The target is the ribosomal silencing factor RsfS from a Chloroflexota bacterium. The site spans strands, a helical stretch and neighbouring loops, and the binder is a 118-residue nanobody.

Target: MSLNQEKIRNTDEEFKRANSLTDILADKQVADILLLDLRALQTFADFFIIGTVDNIRQAKTVVDLISKQKKELGASLIKQDGGPESDWILLDVSGVVIHLFNKETREYYDLESLWSSAKTILRIH

Starting nanobody: QVQLQESGGGLVQPGGSLRLSCAASGSISDFVYGGWYRQVPGKERELVATITPFDMTYFADSARGRFTISRGNAKNTVYLQMNNLKPEDTAVYYCWSRFPRPTKVDTWGQGTQVTVSS

Co-folded model of the target and the binder:
């Protein structure tokens, strides 16, 4: 197996992880889910997922579920942070960066426009 | 319109330290992402470090363990602390930032030269 095939498999692993995370968010009723491909931008992350939650409790439930599935997601590291009162949670699942906002905070920051050069893979309303 | 100004570069011996600063002006809001790239003449720009809205940090392999990135107490300020510098770190260092408002464009400064030589 060549080094090139290892690189391809690693890229495929991140893509599979991103799709699995999108499914988890959808299953937990996260709204307006956007999956962005950043791989062509040669930056710090492979994918962004942006979603809207109704409240802190829903957000924490999603984060807890993702943490419990770390092994199934093939993630070696999960990092979490967020602003005061958790209106905005940032989660990094081994190169897939997830932004969970309440609706008002999402509209203010308009994070998706900051990465408008990224390829949109899918959107779930 | 946002303007970025890098400072803190200079000449340093191998093993030395430098602290680079980036200050942004012309934005009402604070930056959401910030970071540093570097470029050696004739080569492509290389990502060095990134800082996220809540100060999660990322580093290139060549910088990990030697560099730290931080958000300054002053609004729109980003620092790159570079320790144990090596000749391979010689480059022009550019900061970058992304702002939700009033601008949504990726913005670069003029750069600051870092030279590591005995």
């Amino acid at each position: 197996m060549s080094l090139n095939q290892e690189k391809i498999r690693n890229t495929d692993e991140e893509f599979k992880r991103a799709n699995s995370l999108t499914d988890i968010l959808a299953d937990k009723q996260v709204a307006d889910i956007l999956l962005l491909d950043l791989r062509a931008l040669q930056t710090f992350a492979d994918f962004f997922i942006i979603g809207t939650v109704d409240n802190i409790r829903q957000a924490k439930t999603v984060v807890d579920l993702i943490s419990k599935q770390k092994k199934e997601l093939g993630a070696s590291l999960i990092k979490q942070d967020g602003g005061p009162e958790s209106d905005w949670i940032l989660l990094d699942v081994s190169g897939v960066v997830i932004h969970l906002f309440n609706k008002e905070t999402r509209e203010y920051y308009d994070l998706e426009s900051l990465w408008s050069s990224a390829k949109t893979i899918l959107r779930i309303h | 319109q946002v303007q970025l100004q890098e400072s803190g570069g200079g000449l340093v011996q191998p093993g030395g330290s430098l602290r680079l600063s980036c200050a942004a002006s012309g934005s009402i809001s604070d930056f959401v992402y910030g970071g540093w790239y570097r470029q050696v003449p004739g080569k492509e720009r290389e990502l060095v470090a990134t800082i996220t809205p809540f100060d999660m940090t990322y580093f290139a392999d060549s910088a990990r363990g030697r560099f730290t990135i931080s958000r300054g107490n002053a609004k729109n300020t980003v620092y790159l602390q570079m320790n144990n510098l090596k000749p391979e770190d010689t480059a022009v260092y550019y900061c970058w930032s992304r702002f939700p408002r009033p601008t949504k464009v990726d913005t670069w400064g003029q750069g600051t030269q870092v030279t590591v030589s005995s």

All structures and binding changes here are computed, with nothing measured in the lab. Numbering is sequential along each chain, not an antibody scheme. Substitutions are always in the binder, and each design is built on and compared with the baseline, the best design so far.

## Design 1: T52L, R98Y

In CDR2, T52 only grazes target L90. In CDR3, R98 lies against target W115 and hydrogen-bonds to the L114 backbone. Predicted affinity is higher, and this becomes the baseline. L52 meets target F44 and L90, while Y98 contacts target L111 and L114 and bonds to the Y109 backbone. Either may help by covering hydrophobic surface.

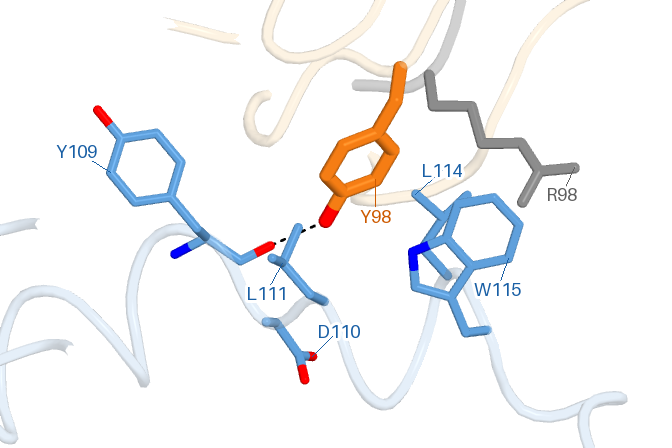
R98Y beside target Y109, L111, L114 and W115, with the old side chain gray, the new orange and the target blue. These views use one predicted model apiece and draw its polar contacts as dashes; the discussion ignores those that don't recur across predictions.

## Design 2: S29G, Y33R

In CDR1, S29 brushes target Y108, while Y33 nestles among target F44, F48, L111, L114 and W115 and hydrogen-bonds to H99. Predicted binding is far weaker, with no reliable pose. Arginine's charge probably suits this hydrophobic patch poorly, though S29G could contribute.

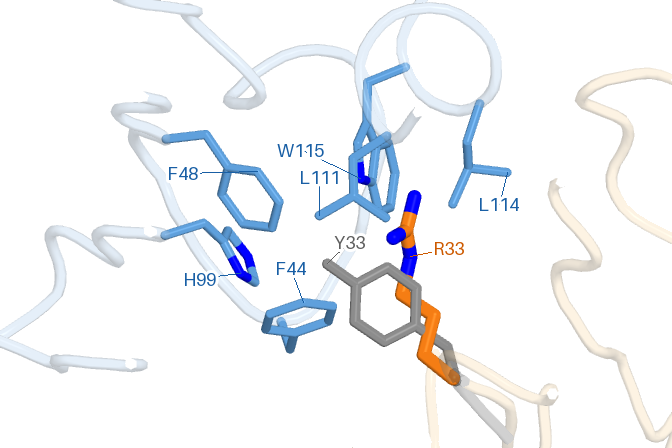
Y33R laid onto the baseline pose, among target F44, F48, H99 and W115.

## Design 3: L52K, P53K

L52 contacts target F44 and L90, and its neighbour P53 rests on target W88. The lysines give much lower predicted affinity. The binder cannot be placed confidently, plausibly because burying two charges against nonpolar side chains is costly.

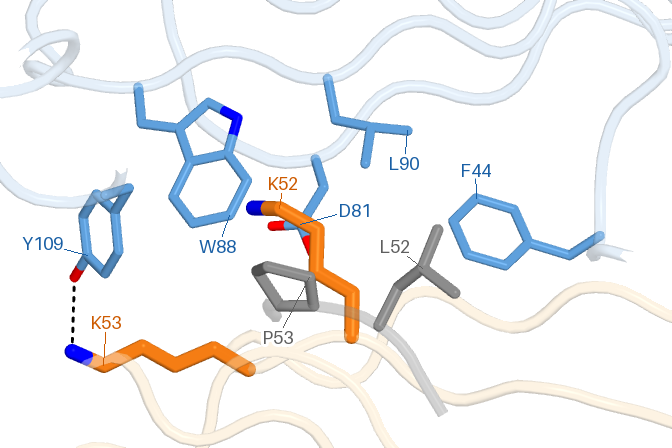
L52K and P53K near target F44, W88 and L90.

## Design 4: F54D, Y98R

CDR2's F54 covers target D81, G82 and W88, and Y98 bonds to the target Y109 backbone. Predicted binding is much weaker, and no dependable pose emerges. The starting design accommodates R98, so suspicion falls mainly on F54D, which removes a ring and puts negative charge near target D81.

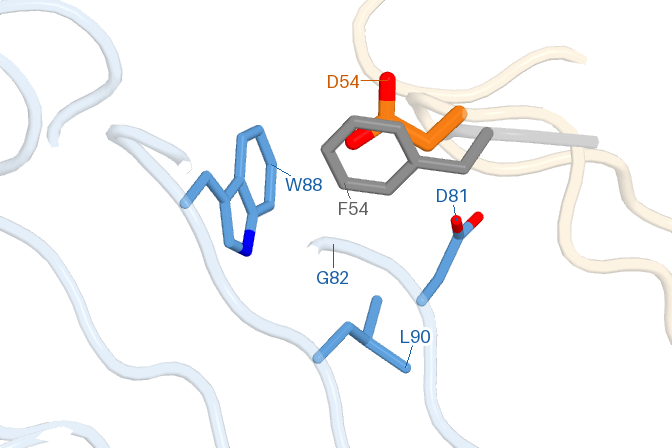
F54D with target D81, G82 and W88.

## Design 5: Y98W, R101I

These CDR3 residues both hydrogen-bond to the target backbone, Y98 at Y109 and R101 at Y108. Predicted affinity is lower. W98 still contacts target L111 and L114, and I101 target Y108, but both bonds disappear, suggesting that packing alone does not replace them.

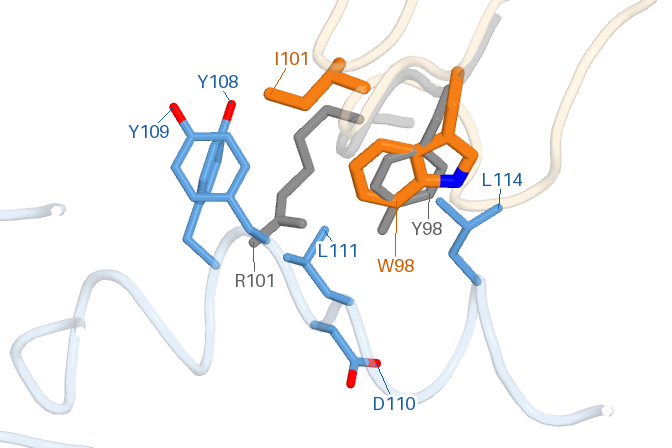
Y98W and R101I beside target Y108, Y109, L111 and L114.

## Design 6: Y33L, L52N, Y58G, Y98E

Y33, L52 and CDR2's Y58 all touch target F44. Y58 also hydrogen-bonds to target D92, and Y98 lies against target L111 and L114. The result is far weaker predicted binding, without a trustworthy pose. Losing three rings and a leucine probably strips away too much packing, but no single substitution can be blamed.

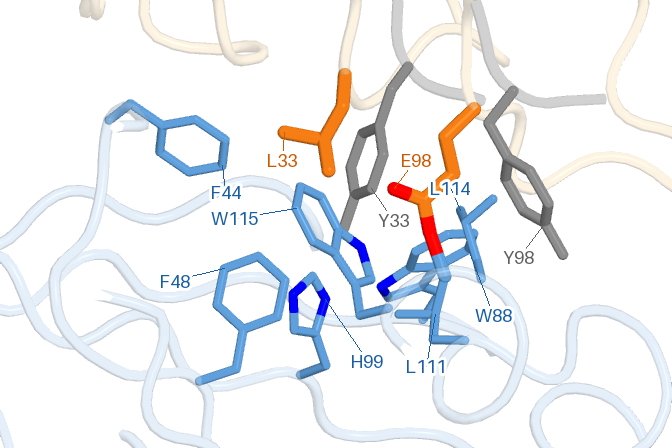
Y33L and Y98E among target F44, H99, L111 and L114.

## Design 7: Y58D, Y98D

Y58 contacts target F44 and D92, and Y98 target Y109, L111 and L114. With aspartates, predicted affinity is far lower. The pose shifts: D58 hydrogen-bonds to target T43 and W115, while D98 scarcely reaches target Y109. Binder V32 loses target W88 and Y109, and Y33 its bond to target H99. The new polar contacts apparently cannot repay these losses.

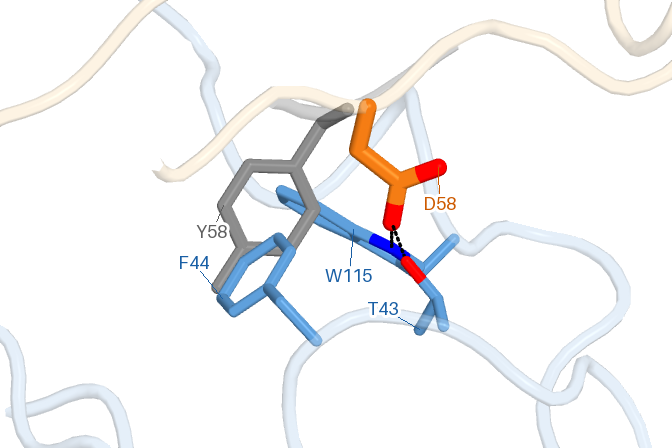
Y58D near target T43, F44 and W115, with the old binder laid onto the new pose.

## Design 8: Y58F, D106E

Y58 offers its hydroxyl to target D92, and CDR3's D106 leans on target L114. Predicted binding is essentially unchanged, so the baseline stays. F58 loses the hydrogen bond but touches target F44, D92 and V97, while E106 only skims target L114. At position 58, the ring seems to matter more than the hydroxyl.

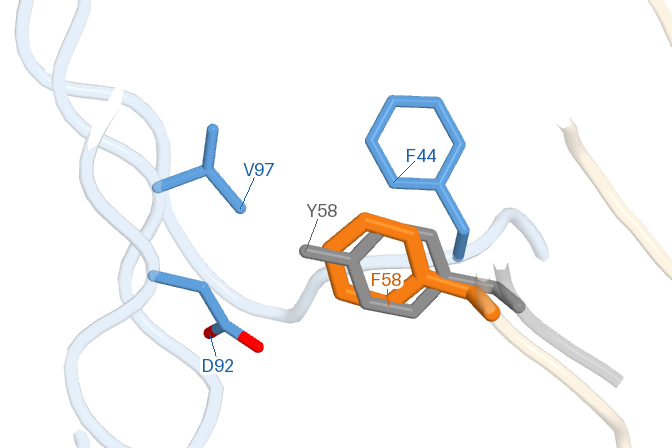
Y58F with target F44, D92 and V97.

## Design 9: Y33R, F54D

Y33 occupies the patch around target F44 and W115, and F54 covers target D81, G82 and W88. Predicted affinity is much lower. The binder adopts a different pose, with salt bridges from R33 to target D81 and from D54 to target K79. These charge pairs are probably poor compensation for the original aromatic packing.

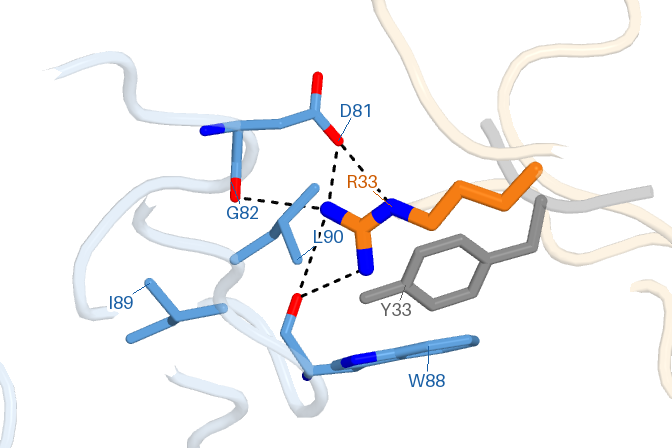
Y33R near target D81 and W88, with the old binder laid onto the new pose.

## Design 10: F54R, Y58W

F54 sits against target D81, G82 and W88, and Y58 against target F44 and D92. Weaker predicted binding follows. R54 forms a salt bridge with target D81 and hydrogen-bonds to target S86 and the W88 backbone. W58 bonds to the target F44 backbone but leaves D92. Lost ring packing at 54, extra bulk at 58, or both may outweigh the new bonds.

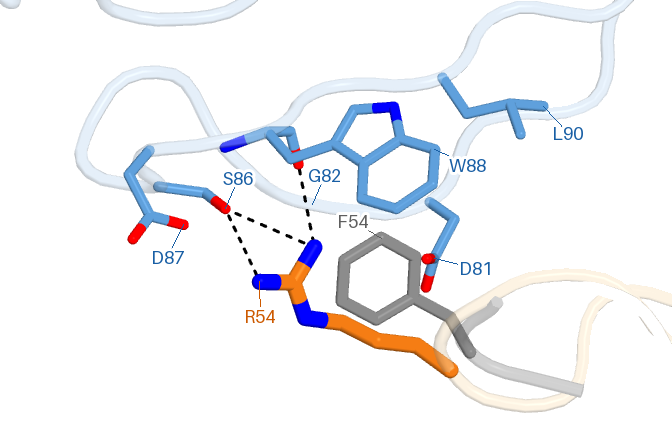
F54R beside target D81, S86 and W88.

## Design 11: I28T, Y33F, D55G, Y58F

I28 in CDR1 and D55 in CDR2 have no consistent target contact, whereas Y33 and Y58 hydrogen-bond to target H99 and D92 respectively. Predicted binding is stronger, and all four substitutions enter the baseline.

F33 gives up target F48 and H99, gains W88, and keeps F44, L111, L114 and W115. F58 adds target V97, G55 grazes target D81, and T28 remains uninvolved. Framework Y37 now rests on target Q42, although some contacts elsewhere go, including R101's bond to target Y108. Phenylalanine may suit the hydrophobic patch, or glycine may relax CDR2 and remove a charge near target D81. Their effects cannot be separated.

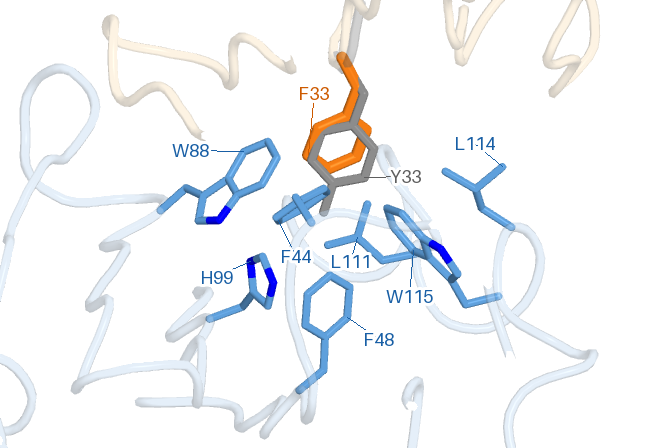
Y33F among target F44, W88, H99 and W115.

## Design 12: F33Y, F54Y, F58N, D106R

The three phenylalanines together cover a surface including target F44, W88, L90 and V97, while D106 touches target L114. Predicted affinity comes out far lower. R106 still meets target L114, but Y33 keeps only target F44 and L114, Y54 only target D81, and N58 only target F44. Since earlier baselines accommodate Y33, reduced packing at 54 and 58 is a likelier cause.

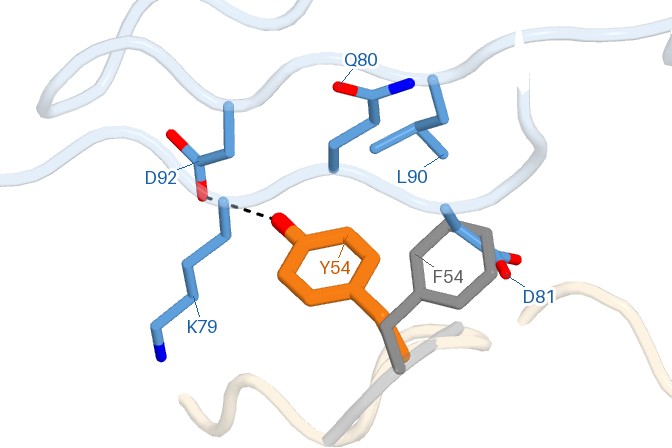
F54Y near target D81 and L90, with the old binder laid onto the new pose.

## Design 13: V32F, P53D, M56H, P100R

V32 in CDR1 and P53 both touch target W88. CDR2's M56 stretches across target K79, Q80, D81, L90 and D92, and CDR3's P100 meets target Y108 and Y109. Predicted binding is far weaker, leaving the pose uncertain. Added bulk and charge may disrupt a close fit, but there are no reliable contacts to check.

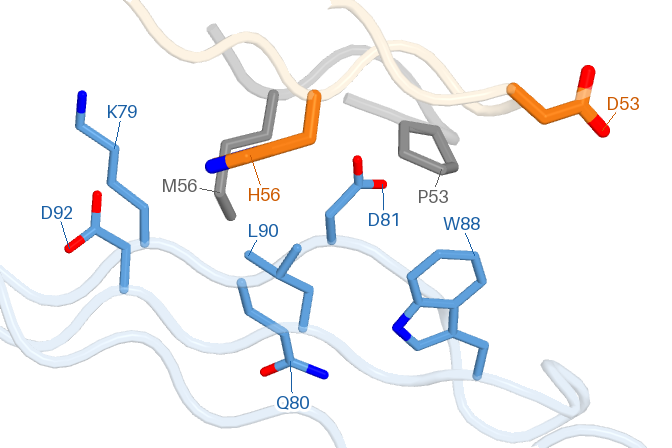
M56H and P53D with target K79, D81, W88 and L90.

## Design 14: V32A, L52V

V32 contacts target W88 and Y109, and L52 target F44 and L90. Predicted affinity is about the same, and the baseline is kept. A32 retains both partners, while V52 retains only target L90. Modest trimming that preserves nonpolar character appears tolerable.

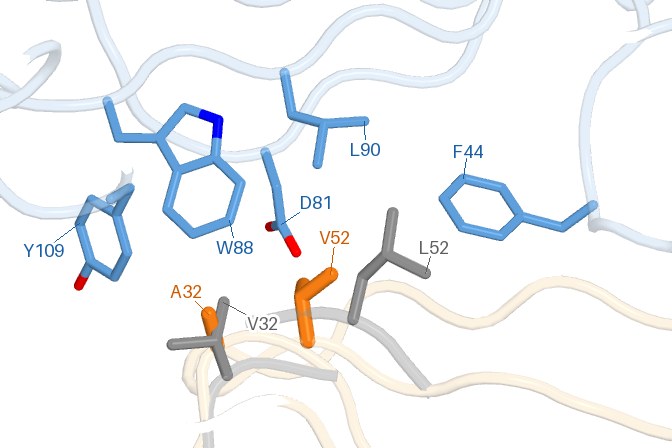
V32A and L52V near target F44, W88, L90 and Y109.

## Design 15: D30P, V32A

D30 in CDR1 makes no lasting target contact, while V32 touches target W88 and Y109. This pair gives weaker predicted binding. P30 gains no steady contact, A32 keeps only target Y109, and F54 loses target L90. Because V32A is tolerated in design 14, proline may be reshaping the loop, though it is never tested alone.

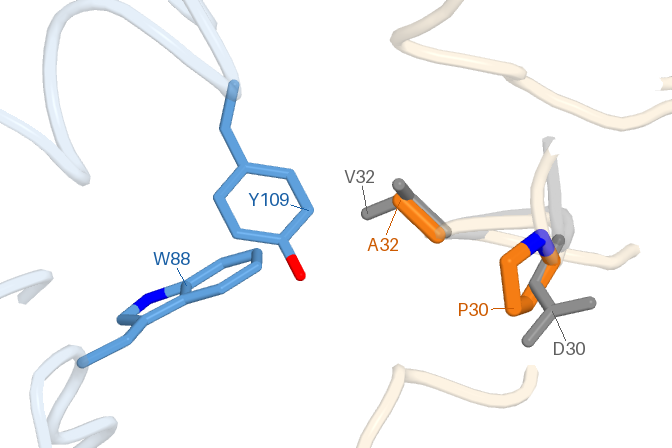
V32A and D30P with target W88 and Y109.

## The overall picture

Design 11 is the best, with far higher predicted affinity than the start and a confidently modelled interface. It carries I28T, Y33F, T52L, D55G, Y58F and R98Y.

Final nanobody: QVQLQESGGGLVQPGGSLRLSCAASGSTSDFVFGGWYRQVPGKERELVATILPFGMTFFADSARGRFTISRGNAKNTVYLQMNNLKPEDTAVYYCWSYFPRPTKVDTWGQGTQVTVSS

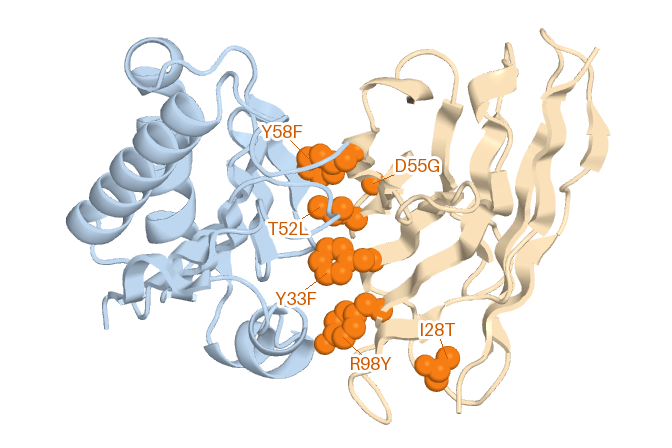
The final complex, with the target pale blue, the binder pale orange and side chains that differ from the start as orange spheres.

The predictions favor a hydrophobic binder face over target F44, W88, L90, L111, L114 and W115. Rings at binder positions 33, 54 and 58 appear to carry it, with phenylalanine in the best combination and tyrosine also accommodated at 33 and 58. Around them, the favored design has small or medium aliphatic side chains at 32 and 52, prolines at 53 and 100, and methionine at 56. Tyrosine at 98 combines packing with a bond to the target backbone.

The predictions disfavor designs that put charge at 33, 52, 53, 54, 58 or 98, even when salt bridges form. Tryptophan at 58 or 98 and proline at 30 also warrant caution, although each is seen only alongside another substitution.